Client: A lone tyrosine stands out as the only aromatic residue at this site on a PIN domain-containing protein from Micrococcales.

The target sequence is: MHCIANCKLPSEVAVDTSFVIAALNQGEPHHQEAADFMTRLVDGQSLLIHNRLMEIEFVEVAFKLAVKERHGSKGWPAKRSDGRVRRRAGRLTSDMLSSWKEIKSTTPNLQIELAEVADEVPGIMRKWGLASYDAVHAASAIYGAGGSLVTFDAGFGSVPEKDLQVYIERSRVRSCRIRRGGRLNGP

The starting minibinder is: MLEFSTKDFFLQKISLEAFDRFSDNFKPKEIITYEGIEFYYRVNSDGDLQLIFLYDGEAYYLQPKKQ

The two are predicted to dock like this:
Amino acid sequence: MHCIANCKLPSEVAVDTSFVIAALNQGEPHHQEAADFMTRLVDGQSLLIHNRLMEIEFVEVAFKLAVKERHGSKGWPAKRSDGRVRRRAGRLTSDMLSSWKEIKSTTPNLQIELAEVADEVPGIMRKWGLASYDAVHAASAIYGAGGSLVTFDAGFGSVPEKDLQVYIERSRVRSCRIRRGGRLNGP
Amino acid sequence: MLEFSTKDFFLQKISLEAFDRFSDNFKPKEIITYEGIEFYYRVNSDGDLQLIFLYDGEAYYLQPKKQ
Repeated sequence: MHCIANCKLPSEVAVDTSFVIAALNQGEPHHQEAADFMTRLVDGQSLLIHNRLMEIEFVEVAFKLAVKERHGSKGWPAKRSDGRVRRRAGRLTSDMLSSWKEIKSTTPNLQIELAEVADEVPGIMRKWGLASYDAVHAASAIYGAGGSLVTFDAGFGSVPEKDLQVYIERSRVRSCRIRRGGRLNGP
Repeated sequence: MLEFSTKDFFLQKISLEAFDRFSDNFKPKEIITYEGIEFYYRVNSDGDLQLIFLYDGEAYYLQPKKQ
């Protein structure tokens, strides 16, 4: 795995929903690392490879956030059909799409059509044990970015480096953790 | 040395392997020749025009800016 805090900048890289949302949303874990790497990608004019699944996943994240805001963590997924949740999720989705559109206006990007990779997805799932959505992002990275993928999902670690070059936050890369965290025992 | 950016386009060097994958798989795939260069292109599901081409042994991605 490659640490986004100090890696060589890829000239082309697939982005997944976990990375993009972390970069766009100040409230996300690892936001600053994601935002800094997105800035490096934009400044370097790296070709961002993405697909329509990301926009579907924006909606799913928006629902999770809306349920958590209104009903707490115990409301998911049972409260997702609530009318106020649906309205709030719609606004959150629109904000995410607008922010992503701004990123797309500032750097080269190529949207992979899902039909271009769909035939590969079942094989990728079976070969490496990836979930269906993760397998779509892996397929897009292989197809459009030579296997380079920036993600905050550690589940891609099952894929050999020669097939998928994972770029991830520093906490997931042993050589990139510079602070042996002293955490207070017992909150 | 190629000029890689204009105010109207993104221009990015891509790998020859990426070029081969895109040129084989764009749907619909169209070809236009301009100034002796063959451009492979398509309009994606968002309406974006996306073009690739070979020049001097290298592969390139070209994208008109929407704004």

How do they meet?

Consultant: That tyrosine, target Y143, lies against binder R21, F22 and N25 on the first helix. Binder F10 and Y61 cover the target stretch around P108, while binder R42 and D46 form salt bridges with target E116 and R52. All structures and binding effects here are computed, not measured.

Client: The starting design is our reference. In what direction, if any, would A18F move binding?

Consultant: No direction; predicted binding stays put. Binder A18 only grazes target E12, whereas phenylalanine reaches E12, L47, L110 and G144. Binder F22 loses G144, so the new ring may partly trade one contact for another. The reference stands.

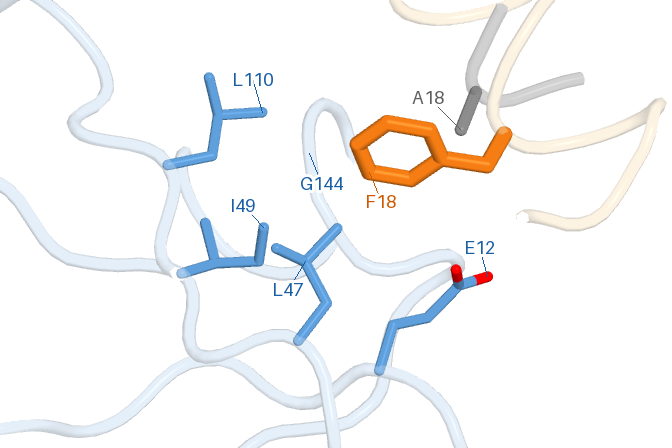
A18F, with the old side chain gray, the new one orange, and target E12, L47, L110 and G144 blue. Throughout, dashed lines are the polar contacts of just the one model drawn; the description keeps to bonds found in a majority of the models.

Client: F10Y, I14D and Q67E: keep or toss?

Consultant: Toss; predicted binding worsens, and no reliable pose emerges. In the reference, binder F10 lies along target S105 to P108, I14 brushes target E12 and L47, and Q67 has no steady partner. Aspartate near E12 might be repelled, but the swaps aren't separable.

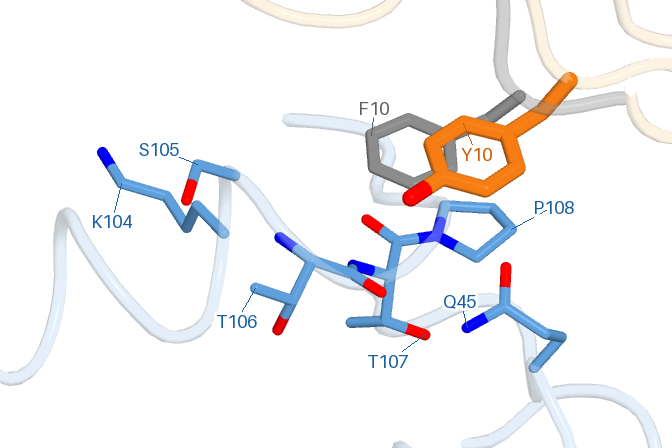
F10Y beside target S105, T106, T107 and P108.

Client: Gain, loss or no change from Q12E, R21K and F22Y?

Consultant: No real change is predicted, so none is adopted. Binder position 12 loosens on target P108. The lysine hydrogen-bonds to the target backbone at I142 and A145 instead of Y143. The tyrosine leaves Y143 for a patch including target L47 and I49, and bonds to target E12. The gains and losses seem to cancel.

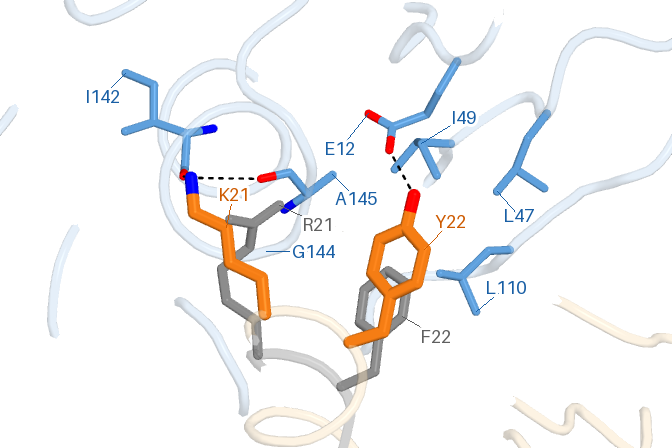
F22Y and R21K with target E12, L47, I49, I142 and A145.

Client: Would R21K, D46R and Q50F be worth keeping?

Consultant: No, predicted binding declines, and the binder's placement becomes uncertain. D46R puts a positive charge where aspartate pairs with target R52, a plausible clash. Q50F also adds bulk beside target L110, so the cause stays open.

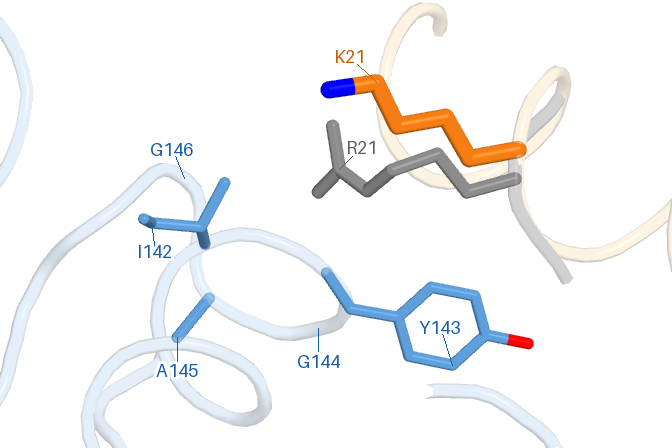
R21K near target I142 to G146, with the variant laid onto the earlier design's pose.

Client: Which way would F22I, N44T and D46Q move binding?

Consultant: Neither way, by prediction, and the reference stays. Isoleucine retains the ring's contacts with target L110, Y143 and G144, and threonine settles against target Q111. Glutamine gives up the R52 salt bridge but hydrogen-bonds to target E55, a charge the aspartate sits uncomfortably near. That may be an even exchange.

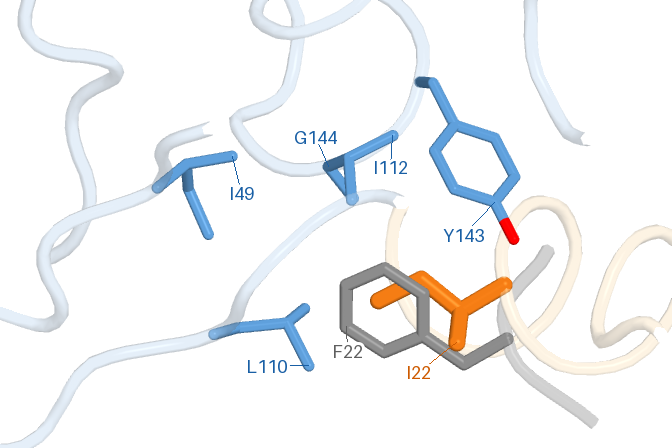
F22I among target L110, Y143 and G144.

Client: Keep or toss R21E, F22H and Y61F?

Consultant: Toss; modelled binding worsens, with no trustworthy pose. The first two swaps alter the residues against target Y143, and Y61F removes the hydroxyl from a residue that hydrogen-bonds to the target's N109 backbone. Any could matter.

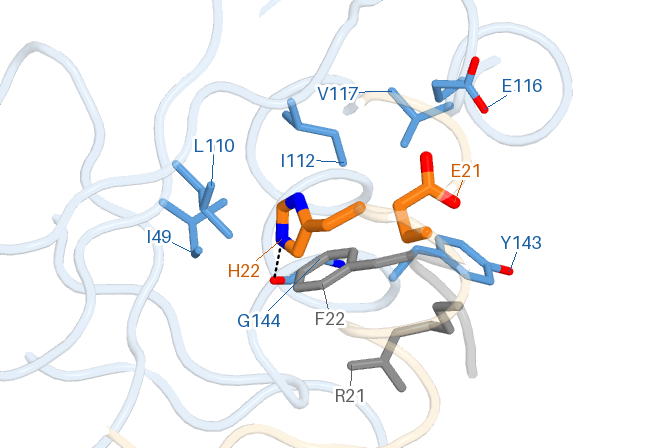
F22H and R21E near target L110, E116, Y143 and G144.

Client: Gain, loss or no change from Q12R, R21K and R42H?

Consultant: A predicted loss, without a dependable pose. Binder Q12 normally rests on target P108, and R42 holds target E116 and the Q111 backbone. Mostly uncharged histidine is unlikely to keep that salt bridge, though that alone needn't explain the result.

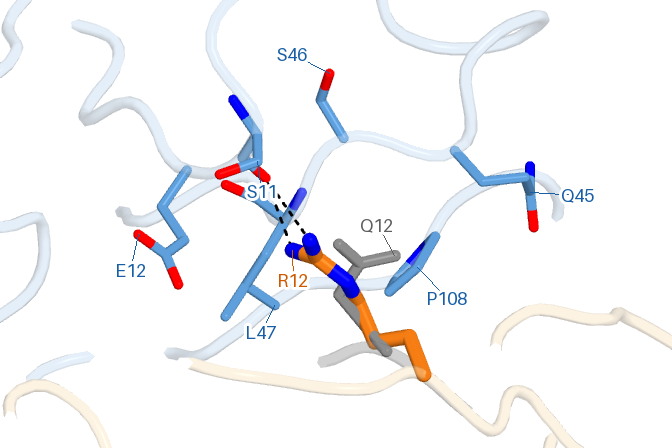
Q12R near target Q45, L47 and P108.

Client: Would D20N, R42H and Q50L be worth adopting?

Consultant: Not especially; predicted binding barely changes. Binder position 20 has no steady contact either way. Histidine drops the E116 salt bridge and leans on target L110, which leucine touches less than the glutamine does. That bridge therefore looks dispensable here.

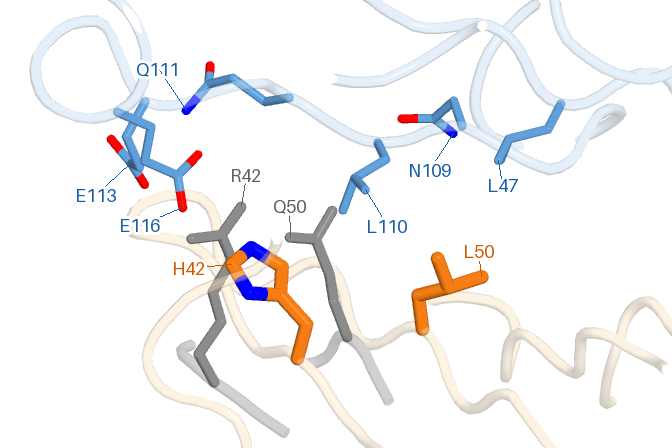
R42H and Q50L near target L110, Q111 and E116.

Client: In what direction would F10S move binding?

Consultant: It is predicted to stay put, so the reference does too. Serine abandons the ring's whole contact with target S105 to P108. Since this swap comes alone, it suggests that packing contributes less than its extent implies.

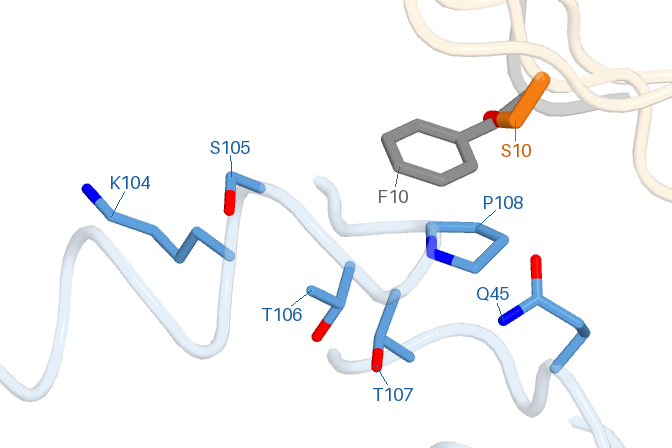
F10S beside target S105 to P108.

Client: F10Y, R21K and Q63E: keep or toss?

Consultant: Toss; expected binding worsens, and the pose is unresolved. Binder Q63 hydrogen-bonds to the target's N109 backbone, and glutamate cannot donate such a bond. But F10Y appears in an earlier setback too, so neither is singled out.

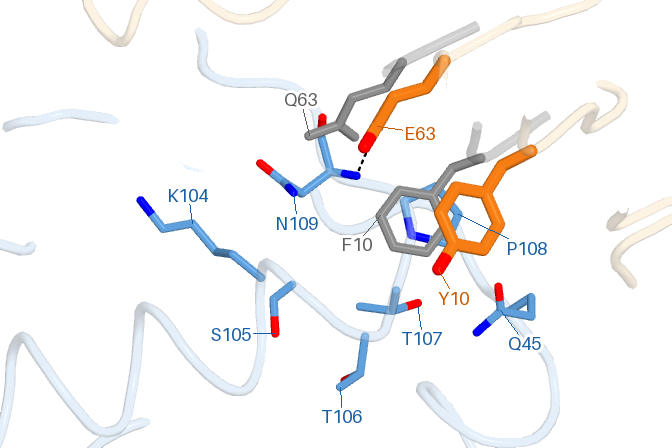
F10Y and Q63E along target S105 to N109.

Client: Gain, loss or no change from F10A, S45R and Q63R?

Consultant: Loss, in the prediction, with no convincing placement. Little binder S45 hydrogen-bonds to target R52, Q111 and E113, and arginine could crowd that network and repel R52. The swaps beside target P108 and N109 cloud the attribution.

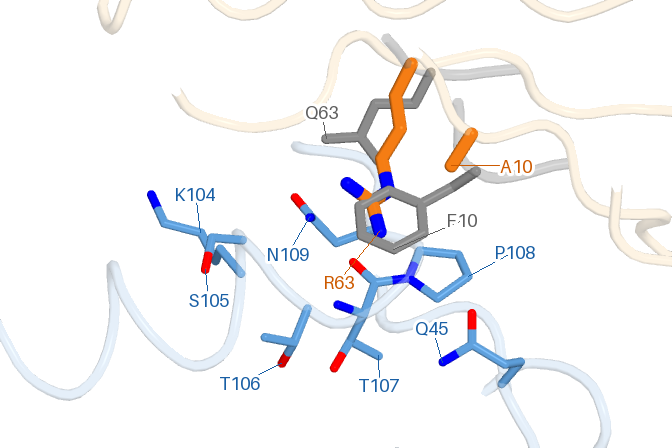
Q63R and F10A along target S105 to N109.

Client: Would F10D, R42H and Q50L be worth keeping?

Consultant: No, computed binding declines, and no firm pose appears. The last two swaps are tolerated alongside D20N, so suspicion falls on F10D. A charge against target T106 to P108 may cost more than simply removing the ring.

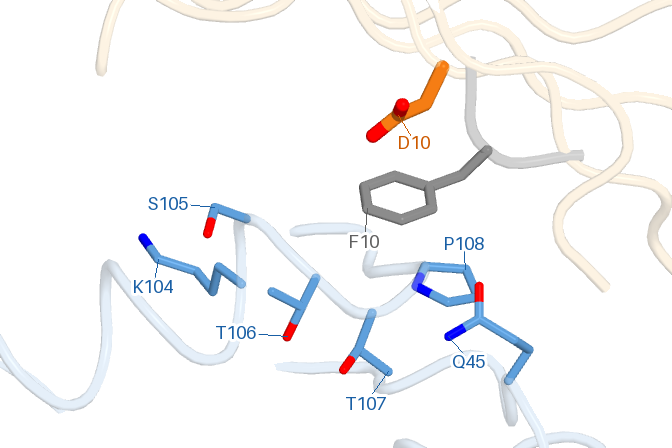
F10D beside target T106, T107 and P108.

Client: Which way would R42K, Q50L and Y61D move binding?

Consultant: Downward, by prediction, leaving the pose in doubt. Lysine keeps the charge facing target E116, and Q50L is tolerated elsewhere. Y61D is the likelier cause, replacing a ring spread over target L47, P108, N109 and L110 with a short acid.

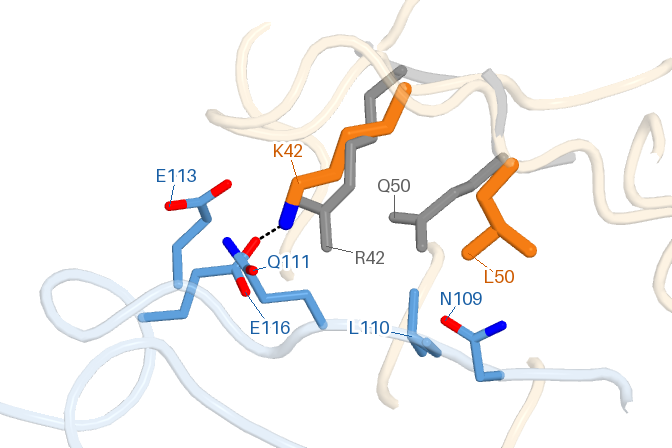
R42K and Q50L near target L110, Q111 and E116.

Client: Keep or toss F10A, D46K and Q50F?

Consultant: Toss; predicted binding worsens, again with no settled pose. A positive residue at binder position 46 may repel target R52. However, both such swaps come with Q50F, so crowding at target L110 fits equally well.

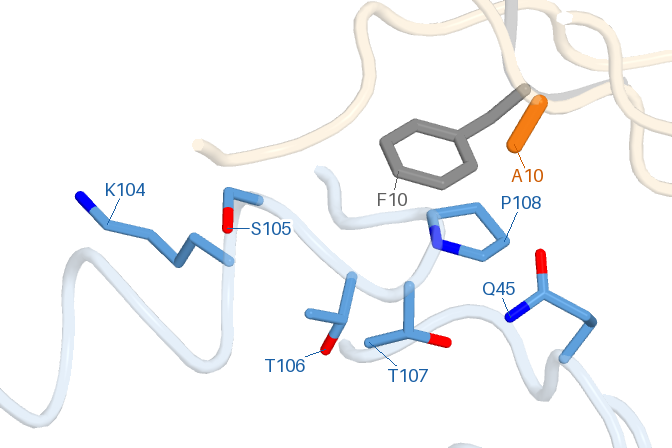
F10A near target S105 to P108, with the variant laid onto the earlier design's pose.

Client: Gain, loss or no change from F26W?

Consultant: A large predicted gain, and this becomes the reference. Phenylalanine only skims target L110 and E116, and tryptophan adds just a light touch on Y143. Binder N44 and Q50 gain hydrogen bonds to the target's Q111 backbone, while binder R42 and S45 lose theirs to that residue. Binder R21 now bonds to the target's I142 backbone. The larger ring may reseat the interface, but its own contacts don't explain so large an effect.

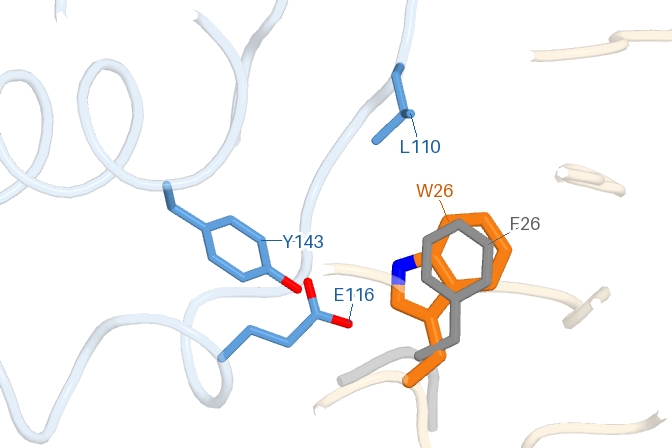
F26W near target L110, E116 and Y143.

Client: On top of that, would Q12V, K13R and R21N be worth keeping?

Consultant: Yes, predicted binding improves, and all three join the reference. Valine keeps the contact with target P108, a natural partner for a nonpolar side chain. Binder position 13 still has no steady contact. Asparagine stays against target Y143 and bonds to its backbone instead of I142's, while binder A18 meets target G144. The helix may sit more snugly, though no swap earns sole credit.

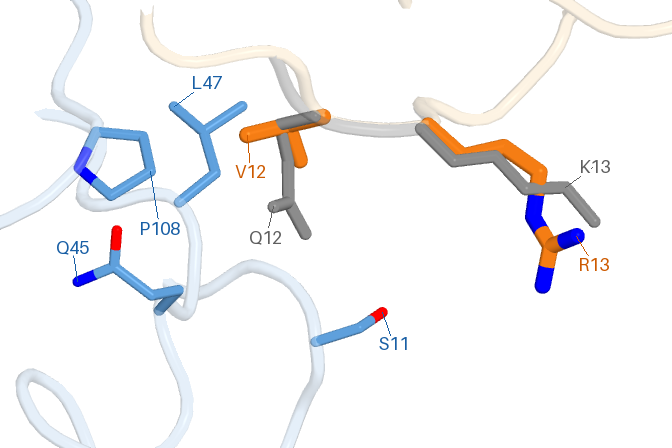
Q12V and K13R near target Q45, L47 and P108.

Client: In what direction would F10T, F22L and N25Y move binding?

Consultant: Sharply downward in the prediction, so the reference holds. Threonine retains only target P108. Leucine barely reaches target L110 and Y143, where phenylalanine sits firmly, and tyrosine leaves Y143 for target A115 and E116. Binder N44 and D46 also lose their bonds to target Q111. With F10S harmless earlier, the loosened hold around Y143 seems the likelier cause.

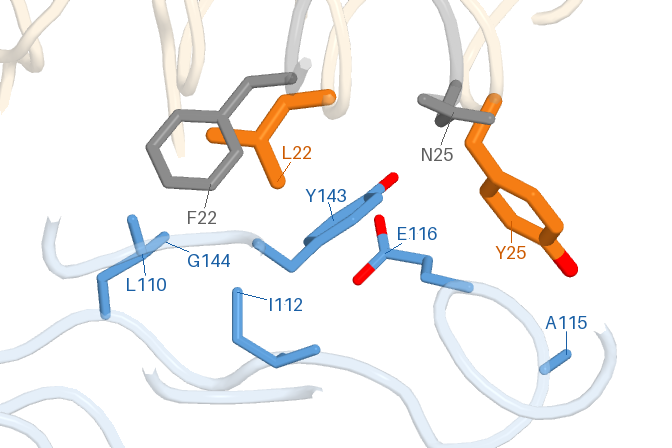
F22L and N25Y near target L110, A115, E116 and Y143.

Client: Which design is best overall?

Consultant: The one carrying Q12V, K13R, R21N and F26W. It has a confidently modelled interface and is predicted to bind far better than the start.

Its sequence is: MLEFSTKDFFLVRISLEAFDNFSDNWKPKEIITYEGIEFYYRVNSDGDLQLIFLYDGEAYYLQPKKQ

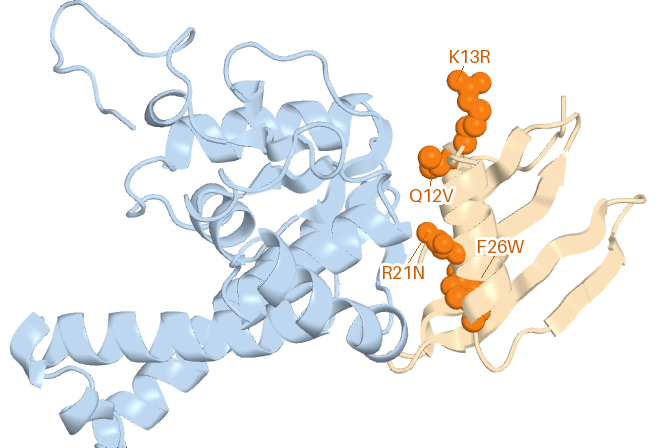
The final complex, with the target pale blue, the binder pale orange and the changed side chains as orange spheres.

Client: So what does this target want?

Consultant: The predictions favor a close fit around target L110 and Y143: tryptophan at binder position 26, the best-supported choice, a hydrophobic residue such as phenylalanine at 22, and asparagines at 21 and 25. Along target P108 to Q111, the best design uses valine at 12, tyrosine at 61, and backbone-bonding amides at 44, 50 and 63. Binder S45 and D46 supply small polar partners for target R52 and its neighbors, while the F10 ring and R42 salt bridge appear replaceable.

On evidence from combined swaps only, the predictions disfavor positive residues at binder 45 or 46, phenylalanine at 50, acids at 10 or 61, charges at 63, and changes that loosen both 22 and 25 from target Y143.